# Editing a nanobody against a DUF4325 domain-containing protein

A phenylalanine ends the target sequence, offering a binder both an aromatic ring and the polar backbone of a chain terminus. The target is a DUF4325 domain-containing protein from Candidatus Nitrosocosmicus sp. SS, possibly just one domain of it, and the binder is a 117-residue nanobody. All structures and binding effects here are inferred by computation, not observed.

Target sequence: MPIIYVASIKDIFTSNLMTIPDIDNKLNKELFNKPYEEIIVDFSGIITISQDFANHYLLNKSKSEKTIHEVNLPLFLQNMFENIVF

Starting nanobody: EVQLVESGGGLVQTGGSLRLSCTASGSDSNFNSMGWYRQVPGTQYELVAGITKDGRTKYEDSVKGRFTISRDNAKNTLYLQMNSLKPEDTGMYYCAGFNARLMKLSWGQGTQVTVSS

This is the structural model for those sequences.
Amino acid sequence: MPIIYVASIKDIFTSNLMTIPDIDNKLNKELFNKPYEEIIVDFSGIITISQDFANHYLLNKSKSEKTIHEVNLPLFLQNMFENIVF
Amino acid sequence: EVQLVESGGGLVQTGGSLRLSCTASGSDSNFNSMGWYRQVPGTQYELVAGITKDGRTKYEDSVKGRFTISRDNAKNTLYLQMNSLKPEDTGMYYCAGFNARLMKLSWGQGTQVTVSS
């Protein structure tokens, strides 16, 4: 049976996503290293995101072998990701 | 499914030039942006240059004016023209593509650039 982890990124961090010390360790511990086959990351309630946080998030996601889905991205985040330069 | 294949790395003298290429293929290769990253041994990956589908670019300060990123959307190919190369440009260069619909950053296998004095 597939096991799904649903995580609120606001509850893991805050509604203002900013780079913190040990950001990569926290991202992996709270999300990408969870013992589940599929991880759903819920972006409800996010007000701001720094580009540096977004880079850390996407880089760590890219190293994971898990199935990872983002849900409830606010429109401003969707627009930012559609136009971001990496 | 996506595949990124880099080419064009090699050994070059200080002041020399190289042109890197990266061809993307597969069903998920419609990238909103693409970029070149480099890794100096013992460090994290650093963005060298990035480009969006509509041609907006970004460069690391240390390469600005020396490197030019470009993209051929019809061939699904990314280029990096590297001029006035310096020993500190030595590293493994990776092509990356970002699919915003999937929120997925995909990587090539890398091509080595070595700049000798």

Numbering runs sequentially along each chain, with no antibody scheme. The site combines the target's tail, I84, V85 and F86, with a mostly helical surface that includes L58, K61, S62, F81 and E82. The nanobody meets it with all three CDR loops and with framework residues Y37, L47 and W107. Each candidate is built on the current lead, initially the starting nanobody, and compared with it.

## Candidate 1: S33D

If S33D is made, the binder is predicted to bind the target far worse. In the current lead, S33 of CDR1 hydrogen-bonds to the backbone of target I84; with aspartate, no reliable complex emerges. A carboxylate normally cannot donate a hydrogen bond, and its charge may be unwelcome beside the hydrophobic tail.

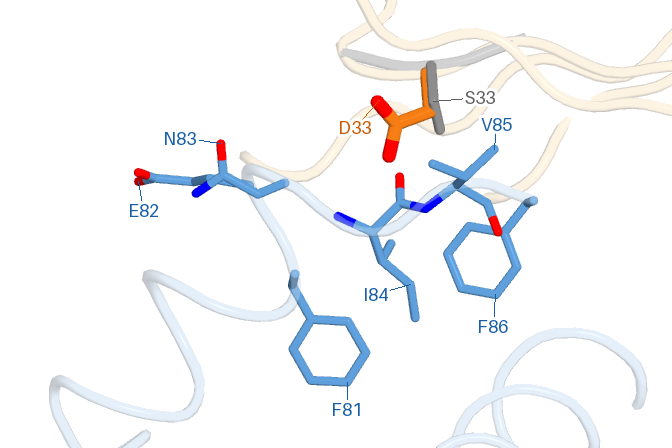
S33D laid onto the earlier design's pose near target I84, V85 and F86, with the old side chain gray, the new one orange and target residues blue. Each close-up shows one of several predicted models, with close polar atoms joined by dashes; the discussion ignores those that don't recur across predictions.

## Candidate 2: A100R

Upon A100R, the modelled complex forms far less readily. A100 in CDR3 rests against target E82, so arginine might seem a natural charge partner, yet the variant has no dependable pose. The long side chain may not fit where a methyl group does.

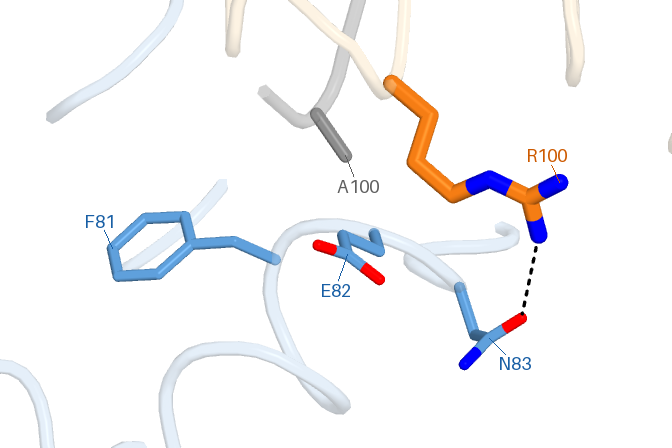
A100R beside target F81, E82 and N83.

## Candidate 3: A100M and L102I

Predicted binding verdict, A100M with L102I: worsened. Methionine keeps the contact with target E82 and reaches Q78 and F81, while binder N32 also meets E82. Nearby in CDR3, L102 grazes target K61 and E70, and isoleucine grazes only K61. The added contacts do not explain the decline, and either edit could be responsible.

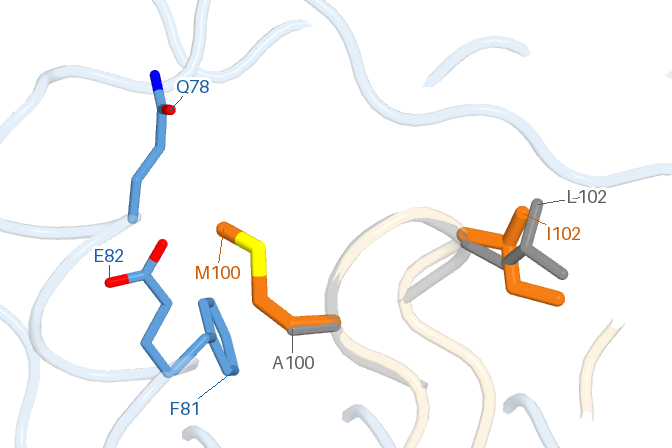
A100M and L102I, with target Q78, F81 and E82.

## Candidate 4: G50I

With G50I, the binder is expected to bind far worse. G50 in CDR2 lightly brushes target V85 and F86, and isoleucine leaves the binder without a credible placement. Having no side chain, glycine probably leaves room that the tail needs.

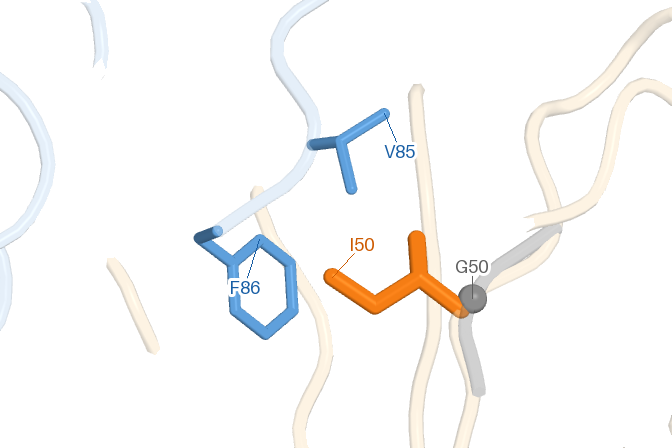
G50I beside target V85 and F86.

## Candidate 5: F98Q

Upon F98Q, the complex is predicted to form far less readily. F98 in CDR3 nestles among target L58, F81, I84 and F86, a hydrophobic cluster linking the helices to the tail. Glutamine gives no trustworthy pose, plausibly because a polar amide replaces the ring's broad nonpolar surface.

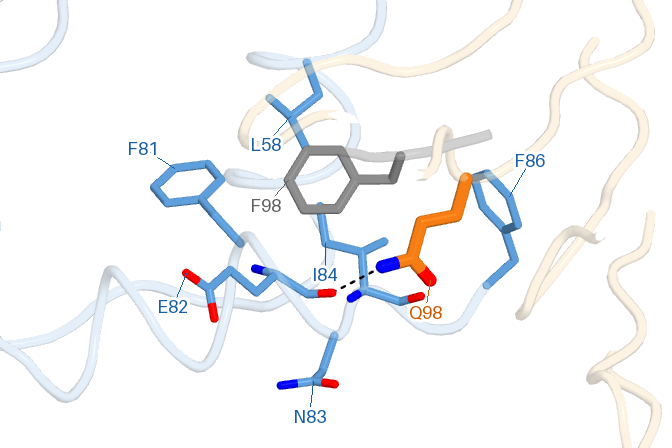
F98Q among target L58, F81, I84 and F86.

## Candidate 6: F98Q and A100Y

Computed binding verdict, F98Q with A100Y: greatly worsened. The edits replace the ring in the target's hydrophobic cluster and the alanine against its E82, and no convincing complex results. F98Q does this alone, so we learn only that a ring at position 100 does not rescue it.

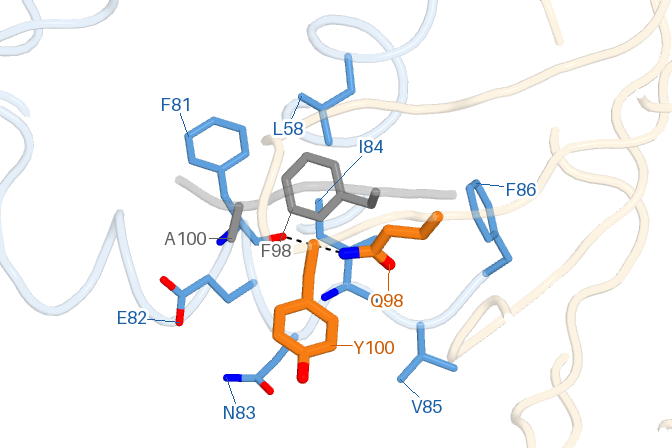
F98Q and A100Y, with target L58 and F81 through F86.

## Candidate 7: G50R

If G50R is made, predicted binding is far weaker. Glycine's faint contact with target V85 and F86 gives way to an unresolved pose. Arginine and isoleucine differ greatly in chemistry, so their shared result points toward bulk as the problem.

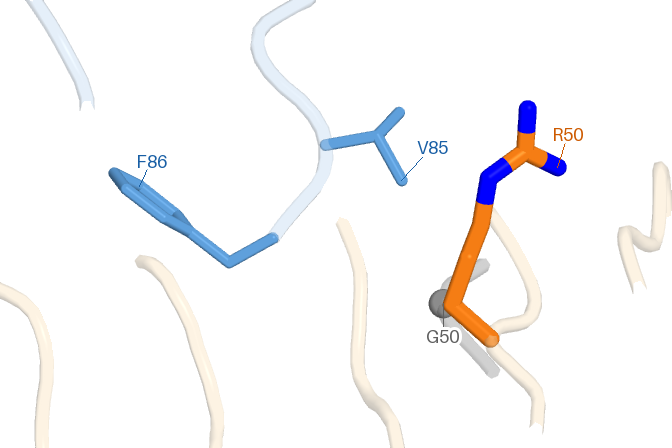
G50R beside target V85 and F86.

## Candidate 8: K58Y and M103R

Upon K58Y with M103R, the computed complex forms much less readily. Binder K58 in CDR2 lies against target V85. M103 in CDR3 touches target E70 and F81, and its backbone hydrogen-bonds to K61. Both edits disturb existing packing, but with no reliable pose their effects cannot be separated.

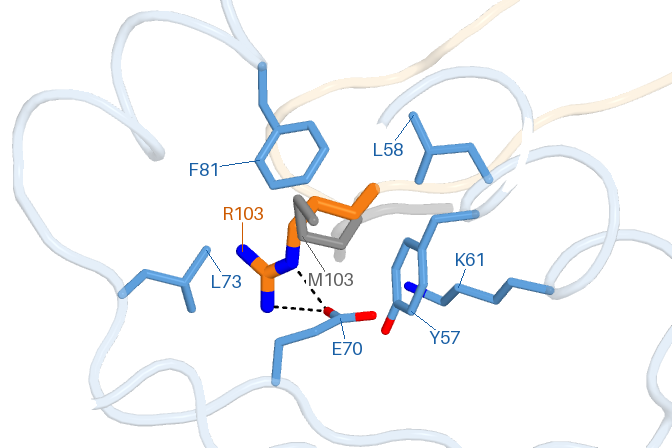
M103R near target L58, K61, E70, L73 and F81.

## Candidate 9: S33A and M103R

Predicted binding verdict, S33A with M103R: greatly worsened. Arginine preserves methionine's contacts with target K61 and F81 and forms a salt bridge with E70. Alanine, lacking a hydroxyl, loses the bond to the target's I84 backbone and only skims I84 and F86.

Elsewhere, binder Y45 gains a hydrogen bond to target K63, binder L105 meets target L58, and binder R56 loses a bond to target N83. The salt bridge is not enough to carry this pair, though neither edit is tested alone.

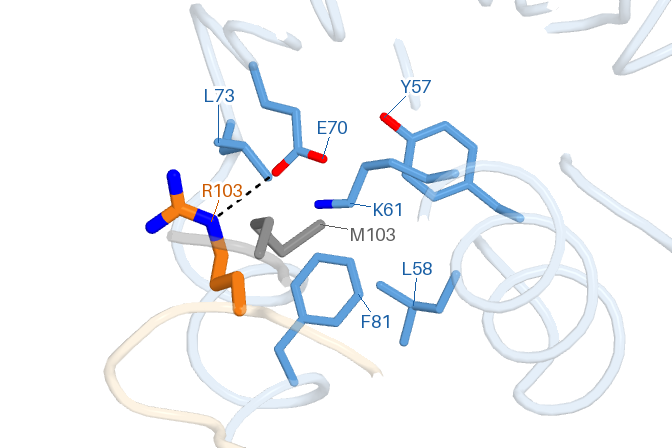
M103R with target K61, E70, F81 and their neighbours.

## Candidate 10: G50M

If G50M is made, the binder is expected to bind far worse. Methionine presses against target V85 and F86, which glycine only brushes, and binder M103 gains contact with target L73. The contacts alone do not account for the loss, but even a flexible side chain may crowd the tail. The starting nanobody is still the current lead.

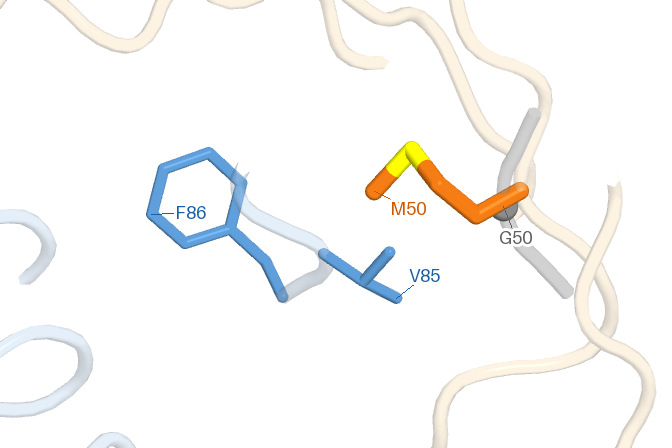
G50M against target V85 and F86.

## Candidate 11: F98I and K104R

Upon F98I with K104R, the modelled complex forms less readily. Isoleucine retains target L58, I84 and F86 but loses F81, while neither residue at CDR3 position 104 engages the target consistently. Binder N32, Y37 and A96 gain contacts with target E82, L59 and F86, respectively. The smaller side chain may fill the cluster incompletely, although K104R could also contribute.

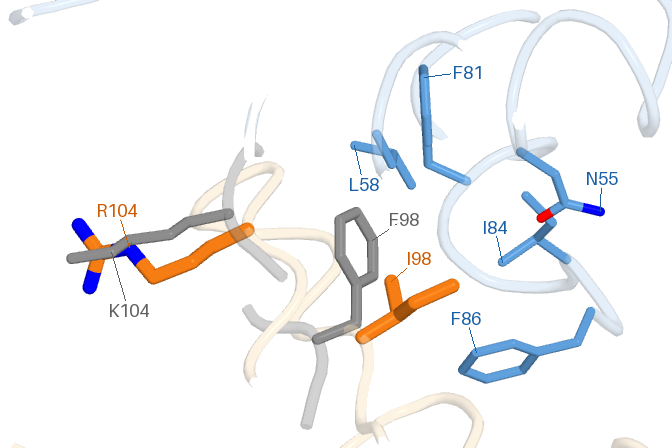
F98I and K104R, with target N55, L58, F81, I84 and F86.

## Candidate 12: L105T

Computed binding verdict, L105T: improved. L105 in CDR3 makes only glancing contact with target L58 and S62, whereas threonine sits firmly against S62. Binder S33 now touches target F86 and hydrogen-bonds to its backbone, and binder Y37 meets target L59, though binder R56 loses a bond to target N83.

A shorter, more polar side chain may suit the neighbouring serine and let the surfaces settle together. L105T is carried forward in the new current lead.

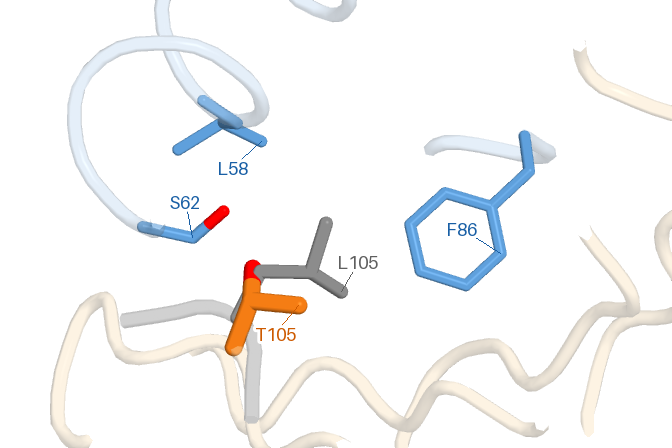
L105T near target L58, S62 and F86.

## Candidate 13: G35V

With G35V, the binder is predicted to bind far worse. G35 in CDR1 just grazes target F86, and valine contacts it fully. However, binder S33 loses its bond to the F86 backbone, and binder Y37 and K58 lose hold of target F86 and V85, respectively. The branched, nonpolar side chain appears to displace the tail.

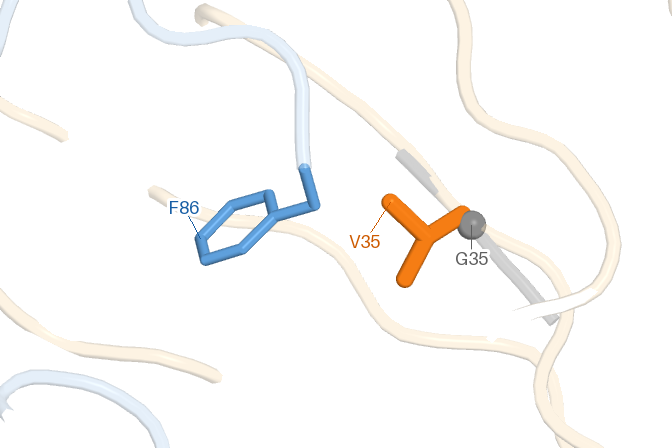
G35V beside target F86.

## Candidate 14: D28G and G35S

Upon D28G with G35S, the complex is predicted to form more readily. Serine turns glycine's slight touch into a hydrogen bond with the backbone of target F86, while CDR1 position 28 has no lasting target contact before or after. Binder R56 gains packing against target N83, and T105 against F86. Binder S33 and L47 give up packing against F86, and Y37 against L59.

A small hydroxyl plausibly suits the terminal backbone, but D28G may also help by changing the loop's flexibility or charge. Both edits join L105T in the current lead.

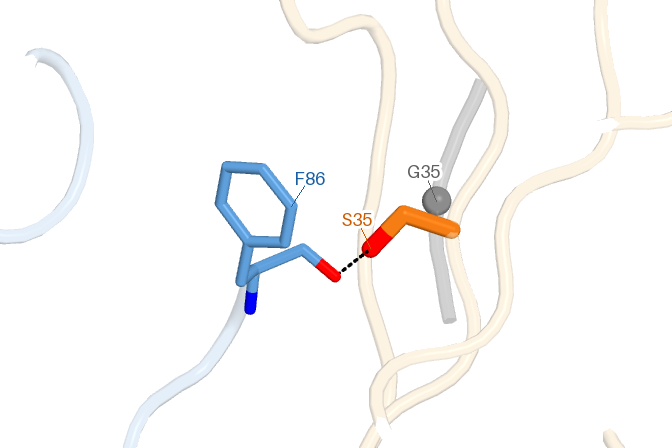
G35S beside target F86.

## Candidate 15: S33N

Predicted binding verdict, S33N: greatly worsened. Serine bonds to the backbone of target F86; asparagine bonds to that of I84 instead and leans on both residues. Binder S35 and Y37 lose their links to F86, and R56 its packing against N83. Binder L47 and A100 gain contact with target F86 and F81, respectively. Even a modestly larger polar group seems to upset the arrangement around the tail.

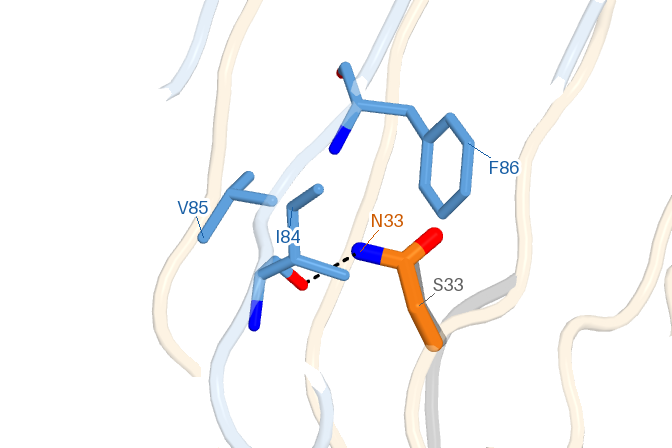
S33N with target I84, V85 and F86.

## Candidate 16: T52Y and F98L

If T52Y and F98L are made, the binder is expected to bind far worse. In the current lead, T52 of CDR2 rests on target V85 and F98 occupies the hydrophobic cluster. The variant finds no dependable placement. Tyrosine may crowd V85, leucine may underfill the cluster, or both.

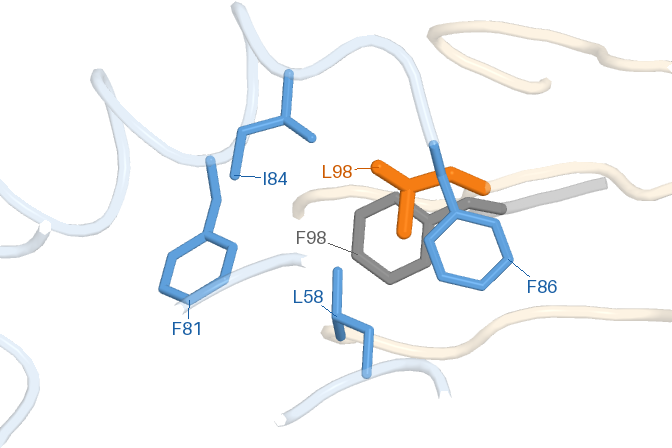
F98L among target L58, F81, I84 and F86.

## Candidate 17: S33V and I51Y

Upon S33V with I51Y, the modelled complex forms far less readily. Valine touches target V85 but cannot replace serine's bond to F86, and tyrosine at CDR2 position 51 loses isoleucine's light contact with V85. Binder S35 also loses its F86 bond, and T52 and R56 their packing against V85 and N83, while Y37 regains target L59. The missing hydroxyl is a plausible cause, though I51Y is not separated from it.

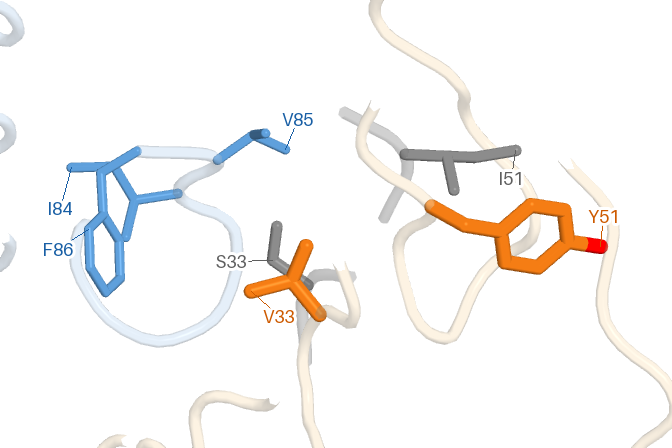
S33V and I51Y, with target I84, V85 and F86.

## Candidate 18: S33W

Computed binding verdict, S33W: greatly worsened. Tryptophan replaces the serine that bonds to the target's F86 backbone, and no credible pose remains. A large ring probably cannot fit so close to the tail's main chain.

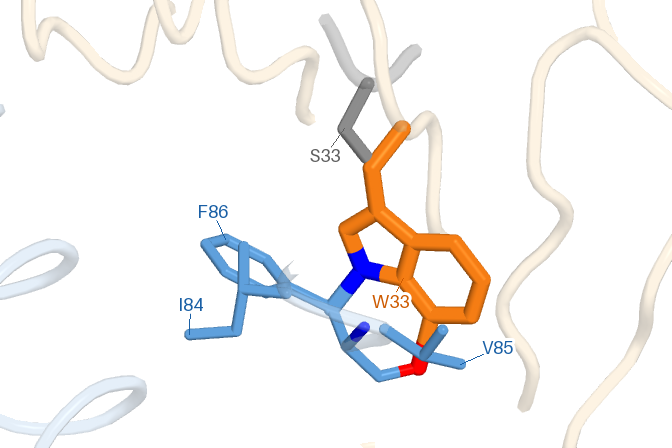
S33W near target I84, V85 and F86.

## Candidate 19: S35H and I51V

If S35H and I51V are made, predicted binding is far weaker. Histidine lies against target F86 without serine's backbone bond, and valine loses the faint contact of I51 with target V85. Binder S33, Y37 and T105 all lose their links to F86, while L47 gains contact with F86 and R56 with V85. The pattern resembles G35V and suggests crowding at position 35, although I51V may contribute.

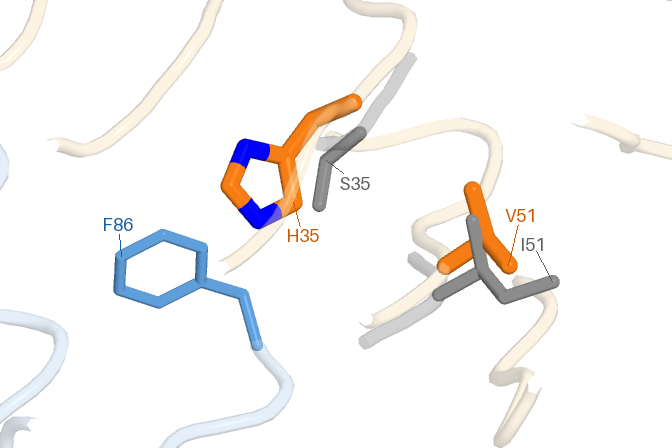
S35H and I51V, with target F86.

## The final design

The best design overall is candidate 14, carrying D28G, G35S and L105T. It is predicted to bind far better than the starting nanobody, and its interface is modelled with confidence.

Final sequence: EVQLVESGGGLVQTGGSLRLSCTASGSGSNFNSMSWYRQVPGTQYELVAGITKDGRTKYEDSVKGRFTISRDNAKNTLYLQMNSLKPEDTGMYYCAGFNARLMKTSWGQGTQVTVSS

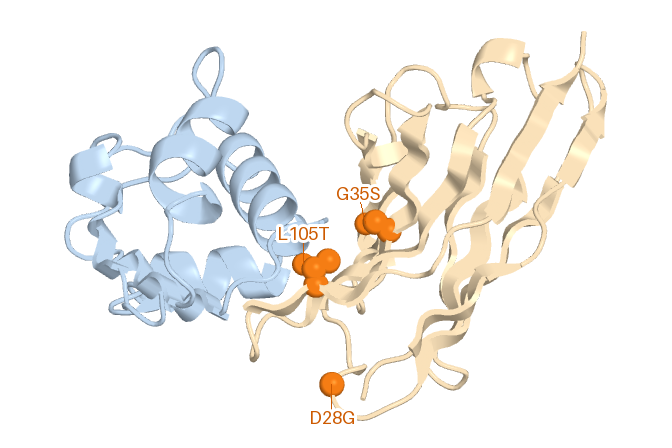
The whole final complex, with the target pale blue, the binder pale orange and side chains that differ from the start as orange spheres.

## What this target wants

The predictions favor small hydroxyl side chains at binder positions 33 and 35, both hydrogen-bonding to the backbone of target F86, with Y37 alongside that residue. They also favor phenylalanine at binder position 98, filling the cluster of target L58, F81, I84 and F86, and glycine at position 50, where it probably leaves space for the tail.

Around this core, binder T52 and K58 flank target V85, R56 hydrogen-bonds to N83, and N32 and the small A100 meet E82. Binder M103 touches target K61, E70 and F81. The compact T105, favored over leucine, contacts target S62 and F86. Framework W107 lies against target L59 and bonds to S62, and Y45 meets K63.

The predictions argue against replacing S33, adding bulk at positions 50 or 100, putting anything larger than serine at 35, or giving up the ring at 98, though some of this evidence comes from paired edits. Extra hydrophobic contact or a new salt bridge does not ensure better predicted binding, particularly when the hydrogen bonds to the tail's backbone are lost.